Tuning an antibody against an HPt domain

The target is a histidine-containing phosphotransfer (HPt) domain protein from unclassified Lachnospiraceae: MQIKDLAGHGFDLDEAMELCIGDEEIYKEVLETALEEGREKIPLLKNLMETEDYERYIIEAHGLKNAAKQIGAKNLSEIAKKSELEGKAGHIDFMKENHERLLGEYSKVVEVLQELF

The starting antibody Fv, numbered sequentially along each chain, is: VH: EVQLQESGPSLVKPSQTLSLTCSVTGDSFRTERWSWIRKFPGNKLEYMGYIDSKGETLYHPSLKSRISITRDTSKNQYYLQLNSVTTEDTATYYCASDTLAVWGAGTTVTVSS VL: DIVLTQSPATLSVTPGDSVSLSCRASQSVFFQLHWYQQKSHESPRLLIKYTKERLSGIPSRFSGSGSGTDFTLSINSVETEDFGMYFCQQALDMLSTFGGGTKLEIK

Here is the predicted structure of the unmutated complex.
């Protein structure tokens, strides 16, 4: 799998390359970082939800929104953004309902990145 | 490279406390978590818990009332205490790093009168 | 707890055979599945992490596949050094769980 193949997996490569100033080597480093972070953050998010640590969950959702946008994973970024915004507004039930979708999409993104490296 | 070695008694009486030491050599600065795992007779593996680089612990719920994992970073040592043992705690005990990529040799502990 | 069920319990083969070992999870663990080998009188050895990633030094005859709840360790052309126990582990939980193991034995 090559970087250009990510477009077939729901990545917005035009936006991602724009954020990386057109530098494919920078983008590749960002993708590798996102892979390593995802392997750690997915269990962390599950644990934060199970222990009802919603303040930390919201912080993680904010970071994930930005990291996903940077790699062009637009669906993941939007899911994380909704959890962040609704959580900050005190709508914890929405965060709980959105959690499985967030884990599923995050895992899908990380799985695709694993095929690239 | 990180190397791990368990040490402690091979025989403990019921109701006593099992205390084991994991001695770490090599580059341990990058390691995020130090774990204890045990293997029962019959090849069943159980993840007992860990201590992380911040000193925070997480324990298996079935052991939470009687397990303690601690560390002495100046000695590069990590400790397992298991209180009120029974014969069901007879197992080979391992320490392992991070994602369980590096394991100690294991130490067999028998709990018997 | 996420329960991992490995099958078969014992697999008897001749060197040169190709085999598949199954690990099934009671709920989705996504890609968070690792495989270990343990030979007699040795510690477990991590073979494959995150479903498909072989560790350095692991022969290419070992491969992992699957996702979600259904995972497979494949050994293409078993060698005499491959006999022993094989365990799967899920790492979706921070306190992970292990399968019951598959014994790979000669003949």
């Amino acid at each position: 799998m090559q970087i250009k193949d990510l477009a077939g997996h729901g990545f917005d490569l035009d936006e991602a390359m724009e954020l990386c100033i057109g530098d494919e080597e920078i983008y590749k480093e960002v993708l590798e970082t996102a892979l390593e972070e995802g392997r750690e953050k997915i269990p962390l998010l599950k644990n934060l939800m199970e222990t009802e640590d919603y303040e930390r969950y919201i912080i993680e959702a904010h970071g994930l929104k930005n990291a996903a946008k940077q790699i062009g994973a637009k669906n993941l970024s939007e899911i994380a953004k909704k959890s962040e915004l609704e959580g900050k507004a005190g709508h914890i039930d929405f965060m709980k309902e959105n959690h499985e979708r967030l884990l599923g999409e995050y895992s899908k993104v990380v799985e695709v990145l694993q095929e690239l490296f | 490279e990180v190397q791990l070695q368990e040490s402690g008694p091979s025989l403990v009486k019921p109701s006593q406390t099992l205390s084991l030491t994991c001695s770490v050599t090599g580059d341990s600065f990058r390691t995020e978590r130090w774990s204890w795992i045990r293997k029962f007779p019959g090849n069943k593996l159980e993840y007992m818990g860990y201590i992380d680089s911040k000193g925070e612990t997480l324990y298996h719920p079935s052991l939470k009332s009687r397990i303690s994992i601690t560390r002495d970073t100046s000695k590069n040592q990590y400790y397992l205490q298991l209180n009120s043992v029974t014969t069901e705690d007879t197992a080979t005990y391992y320490c392992a790093s991070d994602t369980l990529a590096v394991w100690g040799a294991g130490t067999t502990v028998t709990v018997s009168s | 707890d996420i329960v991992l069920t490995q099958s078969p319990a014992t697999l008897s083969v001749t060197p040169g055979d190709s085999v598949s070992l199954s690990c099934r999870a009671s709920q989705s663990v996504f890609f968070q599945l690792h495989w270990y080998q343990q030979k007699s009188h040795e510690s477990p050895r991590l073979l494959i992490k995150y479903t498909k990633e072989r560790l350095s030094g692991i022969p290419s005859r070992f491969s992992g596949s699957g996702s979600g709840t259904d995972f497979t360790l494949s050994i293409n052309s078993v060698e005499t050094e491959d006999f022993g126990m094989y365990f799967c582990q899920q790492a979706l939980d921070m306190l992970s769980t292990f399968g019951g193991g598959t014994k790979l034995e000669i003949k």

All the structures and binding effects we discuss are predicted by computation, and none has been measured.

We begin with heavy-chain p.Thr99Gln and light-chain p.Gln32Phe + p.Met94Leu, a predicted loss against the starting design. The antibody docks differently. In CDR-H3, Gln99 hydrogen-bonds to the backbone of target Leu19, where threonine had no steady partner. Light-chain position 32, in CDR-L1, leaves the fringe of target Arg39, Ile42 and Pro43 for Ala67 and Gln70, and position 94, in CDR-L3, loses Pro43 and Asn47. The new contacts apparently do not repay the move, so we keep the start.

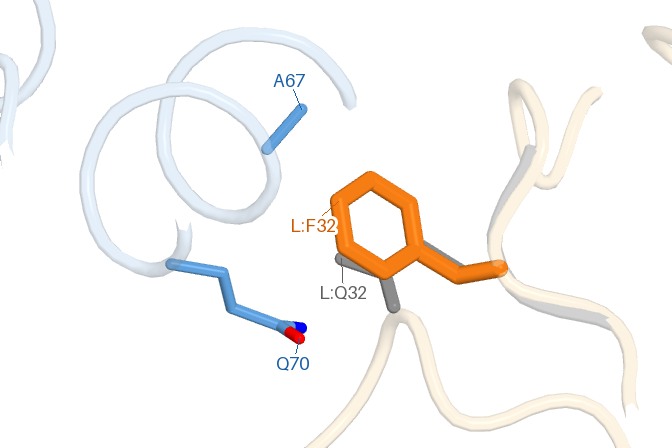
Light-chain p.Gln32Phe near target Ala67 and Gln70, with the old binder laid onto the new pose; the old side chain is gray, the new one orange and target residues blue. These views use one predicted model apiece and draw its polar contacts as dashes; the text counts only contacts that most of the models share.

Heavy-chain p.Asp52Asn with light-chain p.Phe30Tyr + p.Lys52Arg is expected to be a much weaker binder. Heavy-chain Asp52 had no lasting contact, light-chain Phe30 lay against target Leu103, Gly104 and Ser107, and Lys52 in CDR-L2 paired with target Glu115. These swaps are chemically mild, yet the mutant cannot be placed reliably, and the old contacts do not explain why.

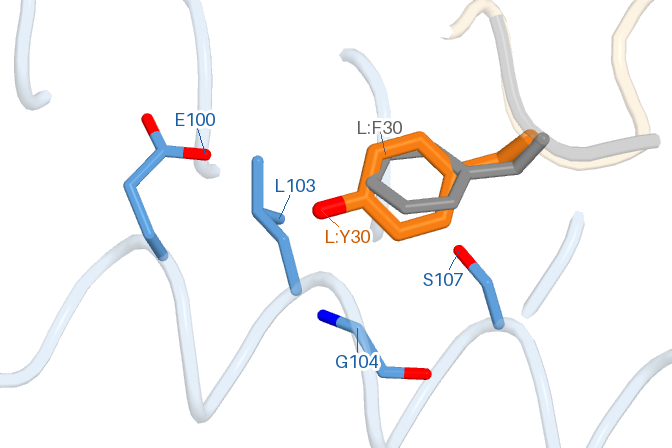
Light-chain p.Phe30Tyr, overlaid on the earlier pose, with target Glu100, Leu103, Gly104 and Ser107.

Light-chain p.Gln32Phe + p.Met94Leu + p.Ser96Gln is strongly disfavored by the calculation. Again the docking changes: Phe32 meets target Ala67 and Gln70, and Leu94 lacks methionine's contacts. Position 96 has no steady partner before or after. Both relocated mutants share Phe32 and Leu94, but we cannot separate their effects.

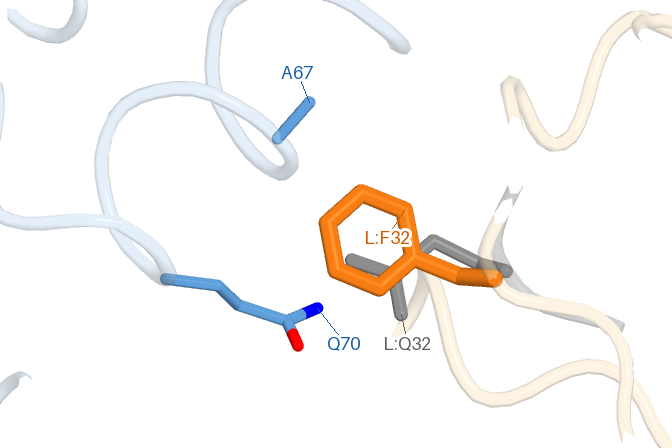
Light-chain p.Gln32Phe beside target Ala67 and Gln70, with the old binder laid onto the new pose.

With light-chain p.Tyr50Pro + p.Leu92Thr + p.Met94Tyr, predicted affinity is far lower. Tyr50 in CDR-L2 rested on target Arg39, Leu92 in CDR-L3 on Lys46, and Met94 on Pro43 and Asn47. Proline and threonine offer less surface to the long arginine and lysine side chains, which may contribute, though the mutant's pose is too uncertain to tell.

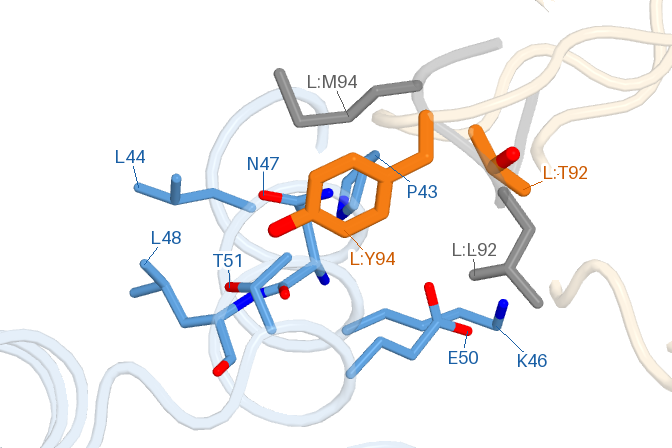
Light-chain p.Met94Tyr + p.Leu92Thr on the earlier pose, near target Pro43, Lys46 and Asn47.

Light-chain p.Phe31Gln + p.Tyr50Phe + p.Glu53Leu + p.Leu92Phe gives a large predicted loss. Phe31 in CDR-L1 covered target Ile42, Ser107, Val110 and Glu111, while Glu53 in CDR-L2 formed a salt bridge with Arg39. Leucine cannot supply that charge, a plausible cost, but the neighbors of Arg39 and Lys46 at positions 50 and 92 also change, and no dependable complex emerges.

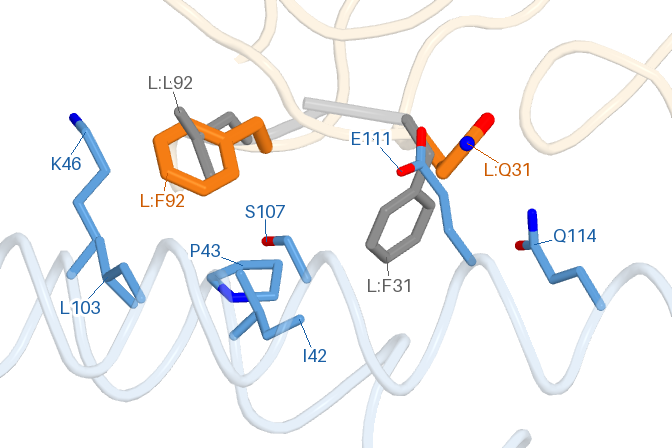
Light-chain p.Phe31Gln + p.Leu92Phe on the earlier pose, near target Ile42, Lys46, Ser107 and Glu111.

Next, light-chain p.Phe31His + p.Tyr50Trp + p.Ala91Met + p.Met94Ser is predicted to weaken binding sharply. Position 31 becomes more polar, the ring beside target Arg39 grows, and Ala91, which only grazed target Pro43, becomes much longer. Serine shortens the reach toward Pro43 and Asn47. Crowding and lost contact are both possible, but the placement is unresolved.

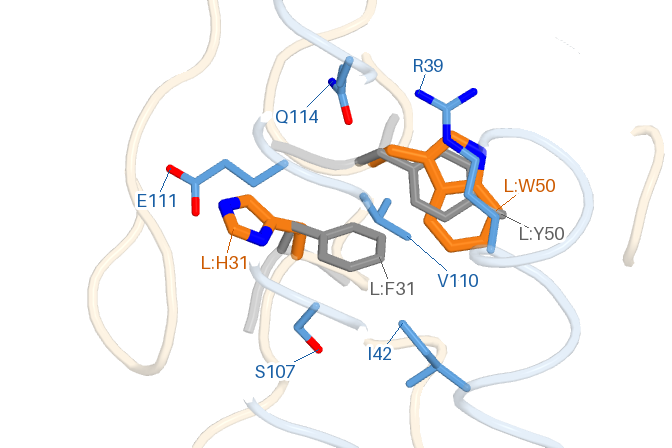
Light-chain p.Phe31His + p.Tyr50Trp with target Arg39, Ile42, Ser107, Val110, Glu111 and Gln114.

The calculation heavily disfavors light-chain p.Phe30Met + p.Tyr50Phe + p.Met94Ser. It removes the ring over target Leu103 and Gly104, the hydroxyl of the tyrosine beside Arg39, and most of the side chain against Pro43. With no trustworthy pose, we can only suspect that trimming three contacts at once is too much.

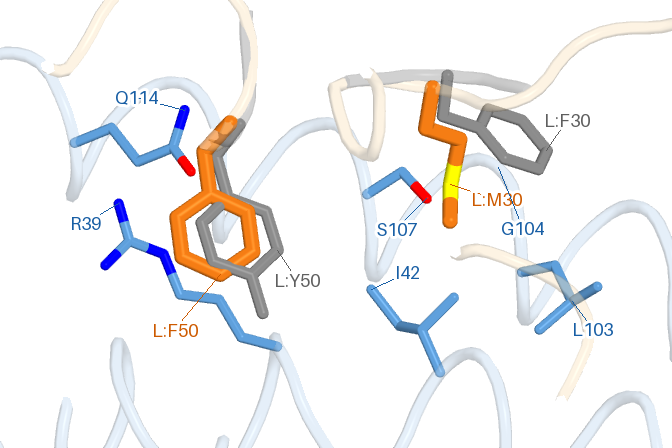
Light-chain p.Phe30Met + p.Tyr50Phe on the earlier pose, near target Arg39, Leu103, Gly104 and Ser107.

For light-chain p.Phe31Val + p.Glu53Gln + p.Asp93Tyr, we expect a far weaker binder. Valine shrinks the side chain facing target Ile42 and Val110. The other swaps remove the charges behind two salt bridges, Glu53 to target Arg39 and Asp93 to target Lys46, although Asp93 also sat near the like-charged target Glu50. Losing both may matter, but the model settles on no clear arrangement.

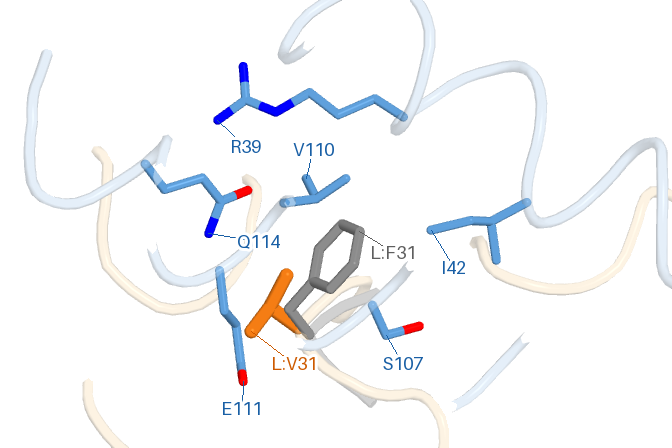
Light-chain p.Phe31Val on the earlier pose, near target Ile42, Ser107, Val110 and Glu111.

Light-chain p.Phe31Met + p.Leu92Met + p.Asp93Ser also has much lower predicted affinity. Flexible methionines replace the ring against target Ile42 and the branched side chain against Lys46, while serine removes the charge paired with that lysine. A looser fit is conceivable, though the docking is too doubtful to show it.

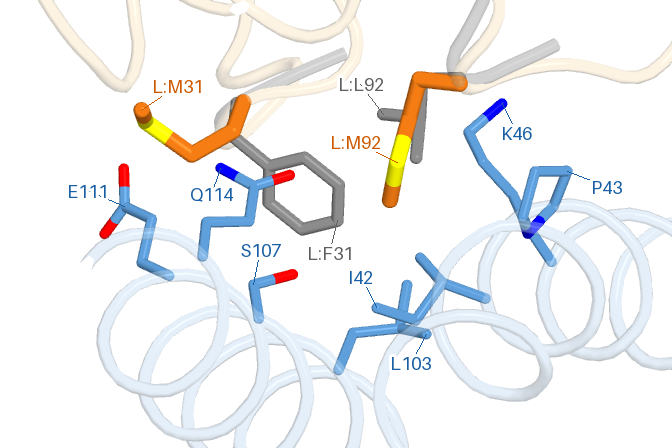
Light-chain p.Phe31Met + p.Leu92Met on the earlier pose, near target Ile42, Lys46, Ser107 and Glu111.

Light-chain p.Phe30Trp + p.Phe31Asn + p.Ala91Thr comes out as a large predicted loss. The pose shifts, and Trp30 keeps target Gly104 and Ser107 but loses Leu103. Asn31 gives up Ile42, Ser107 and Val110, stays against Glu111 and gains a hydrogen bond to Gln114. Thr91, like alanine, only brushes Pro43. Reduced hydrophobic contact may outweigh the new bond. The start remains the best design so far.

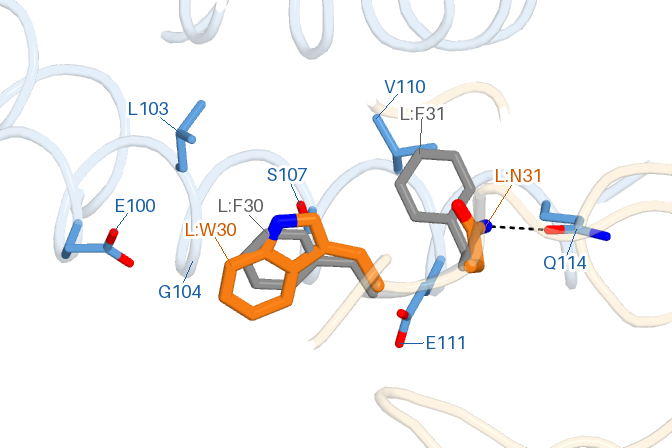
Light-chain p.Phe30Trp + p.Phe31Asn, with target residues including Leu103, Gly104, Ser107, Glu111 and Gln114.

Light-chain p.Phe31Asn + p.Gln32Phe + p.Asp93Ser + p.Ser96Gln is a predicted gain. Asn31 again touches target Glu111 and hydrogen-bonds to Gln114. Phe32 now sits against Arg39, Ile42 and Pro43, which glutamine only skimmed, and the backbone of light-chain Tyr50 gains a hydrogen bond to Gln114. Ser93 gives up the Lys46 salt bridge but also removes the charge near target Glu50. Gln96 has no steady contact.

Notice that each of these swaps has already appeared in a losing mutant. Perhaps Phe32 restores the cover over Ile42 that Asn31 surrenders, but no swap is tested alone. We carry all four forward as the best design so far.

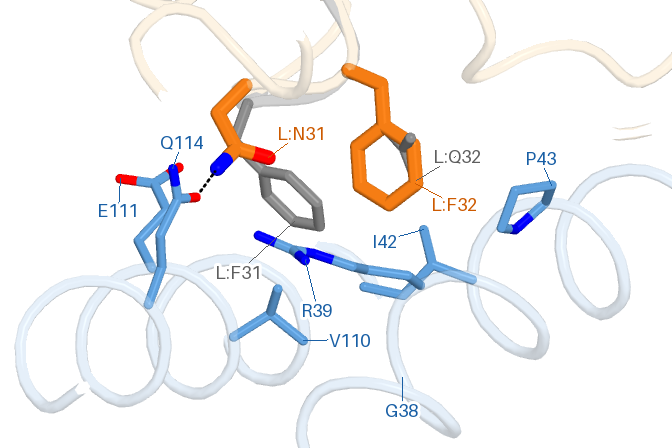
Light-chain p.Phe31Asn + p.Gln32Phe, with target residues including Arg39, Ile42, Pro43, Glu111 and Gln114.

On that background, light-chain p.Phe30Pro + p.Asn31Leu + p.Phe32Trp + p.Leu92Asn is predicted to weaken binding greatly. Proline removes the aromatic ring over target Leu103, leucine cannot make the side-chain hydrogen bond to Gln114, tryptophan needs more room at Ile42 and Pro43, and asparagine offers Lys46 less nonpolar surface. Any could contribute, and no credible pose helps us choose.

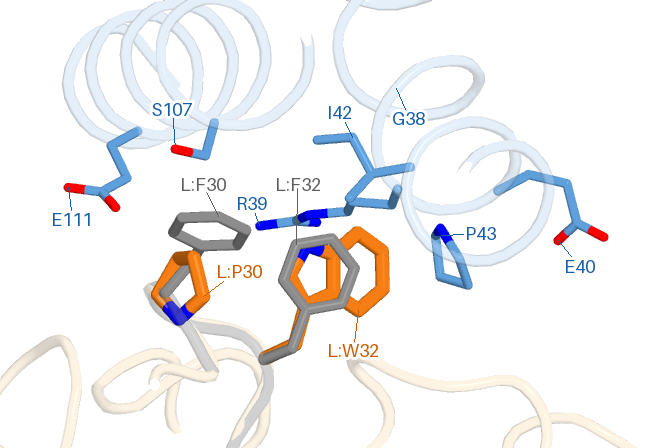
Light-chain p.Phe32Trp + p.Phe30Pro on the earlier pose, near target Arg39, Ile42, Pro43 and Ser107.

Light-chain p.Phe30Tyr + p.Lys52Arg + p.Met94Leu is favored by the calculation. Each residue keeps its predecessor's partners: Tyr30 lies on target Leu103, Gly104 and Ser107, Arg52 pairs with Glu115, and Leu94 rests on Pro43 and Asn47. The swaps preserve aromatic, positive and hydrophobic character, respectively, but unchanged contacts do not explain the gain. All three appeared in earlier losses, so their context seems to matter. This becomes the best design so far.

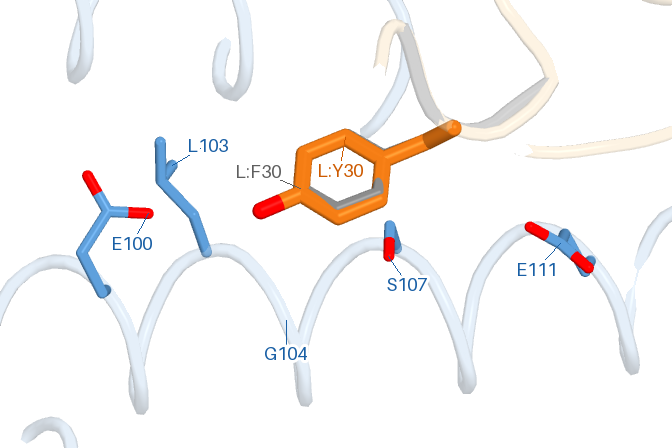
Light-chain p.Phe30Tyr with target Glu100, Leu103, Gly104, Ser107 and Glu111.

Against it, light-chain p.Lys49Asn + p.Arg52Ser + p.Ala91Glu + p.Leu94Tyr has far lower predicted affinity. Ser52 loses the salt bridge to target Glu115 and only skims Gln114, as framework position 49 does before and after. Glu91 puts a charge at the edge of nonpolar Pro43. Tyr94 adds target Leu44 to its contacts, and light-chain Tyr30 gains a hydrogen bond to Glu100. The charge changes plausibly outweigh these additions, and we keep the previous design.

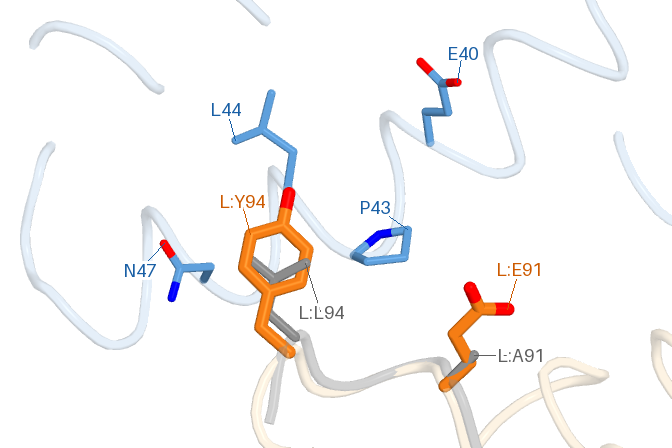
Light-chain p.Leu94Tyr + p.Ala91Glu with target Glu40, Pro43, Leu44 and Asn47.

Heavy-chain p.Arg33Gly with light-chain p.Asn31Ser + p.Glu53Tyr is another large predicted loss. Heavy-chain Arg33, in CDR-H1, formed a salt bridge with target Glu40, next to the one between light-chain Glu53 and target Arg39. Both charges go, and serine has less reach toward Gln114. That may be why the antibody finds no convincing position.

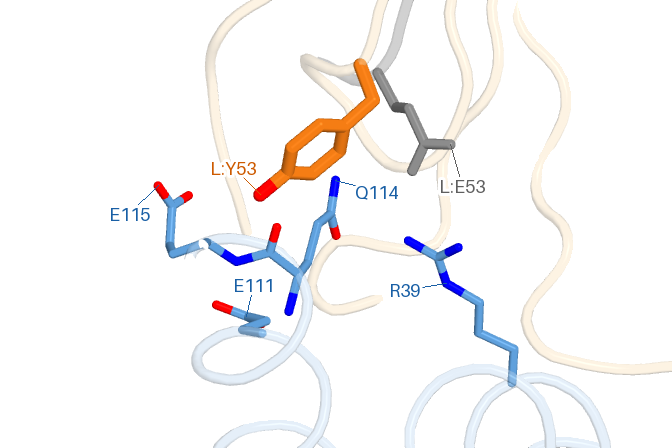
Light-chain p.Glu53Tyr on the earlier pose, with target Arg39, Glu111, Gln114 and Glu115.

Light-chain p.Arg52Ile + p.Glu53Asp + p.Leu94Lys is expected to bind much more weakly. Isoleucine cannot pair with target Glu115, aspartate keeps the charge facing Arg39 but on a shorter arm, and lysine brings a charge to the contact with Pro43. The geometry is uncertain, so these remain candidate explanations.

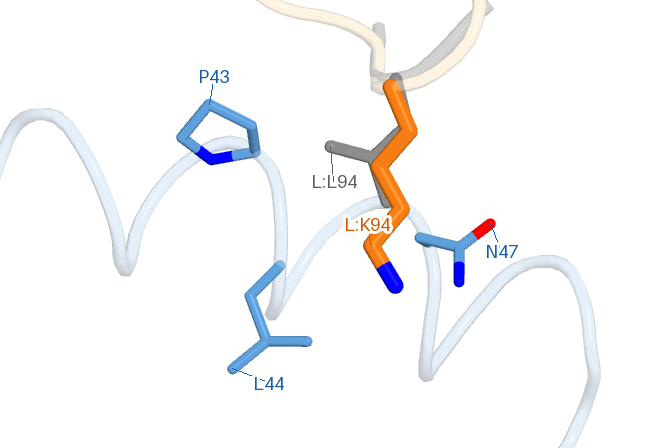
Light-chain p.Leu94Lys on the earlier pose, with target Pro43, Leu44 and Asn47.

Light-chain p.Tyr50Asp + p.Arg52Lys + p.Leu92Arg + p.Ser93Tyr is strongly disfavored in the predictions. Aspartate removes the ring against target Arg39, Arg92 could repel target Lys46, and Tyr93 adds bulk where serine scarcely met that lysine. Lys52 paired with Glu115 in earlier designs, making it a less likely cause, but this complex cannot be modelled with confidence.

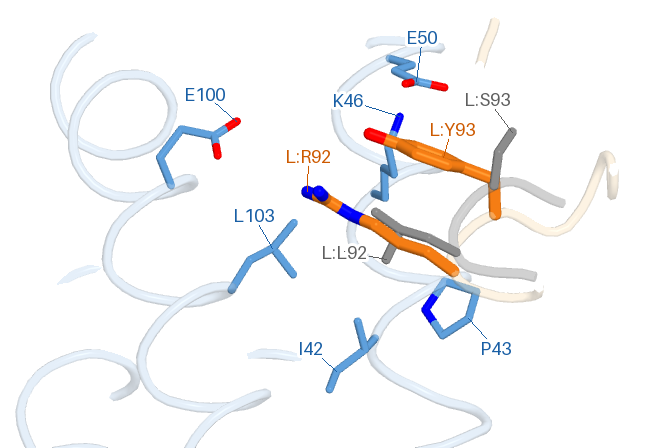
Light-chain p.Leu92Arg + p.Ser93Tyr on the earlier pose, near target Pro43, Lys46 and Glu50.

The best design overall therefore carries light-chain p.Phe30Tyr + p.Phe31Asn + p.Gln32Phe + p.Lys52Arg + p.Asp93Ser + p.Met94Leu + p.Ser96Gln. Its interface is confidently modelled, and its predicted affinity is far higher than the start's.

Its sequence is: VH: EVQLQESGPSLVKPSQTLSLTCSVTGDSFRTERWSWIRKFPGNKLEYMGYIDSKGETLYHPSLKSRISITRDTSKNQYYLQLNSVTTEDTATYYCASDTLAVWGAGTTVTVSS VL: DIVLTQSPATLSVTPGDSVSLSCRASQSVYNFLHWYQQKSHESPRLLIKYTRERLSGIPSRFSGSGSGTDFTLSINSVETEDFGMYFCQQALSLLQTFGGGTKLEIK

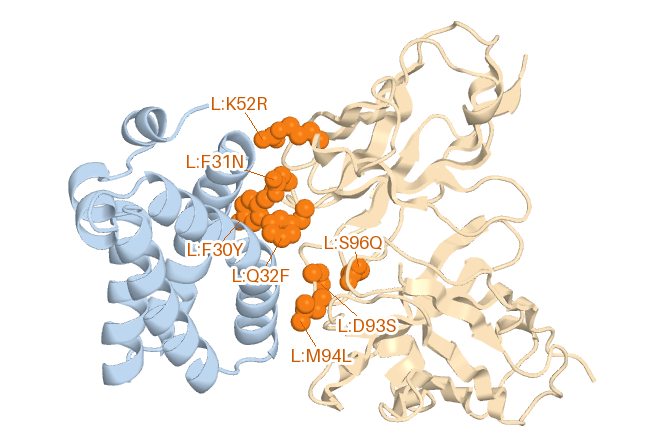
The final complex, with the target pale blue, the binder pale orange and side chains that differ from the start as orange spheres.

So what does this target want? The predictions favor a binder that meets its helices mainly through the light chain. In CDR-L1, they favor tyrosine at 30 over target Leu103, Gly104 and Ser107, asparagine at 31 bonding to Gln114, and phenylalanine at 32 against Arg39, Ile42 and Pro43. Light-chain Tyr50 supports Arg39 with its side chain and Gln114 with its backbone, while leucines at 92 and 94 provide nonpolar surface for Lys46, Pro43 and Asn47.

They also favor keeping three salt bridges: heavy-chain Arg33 to target Glu40, light-chain Arg52 to Glu115, and light-chain Glu53 to Arg39. The one from light-chain Asp93 to Lys46 appears dispensable in the right company. The changes to avoid are removing those three charges, adding bulk or charge at light-chain 91, and replacing light-chain Tyr50 or Leu92, since every such mutant is a predicted loss. Those swaps always came with others, so the predictions support combinations more firmly than any single residue.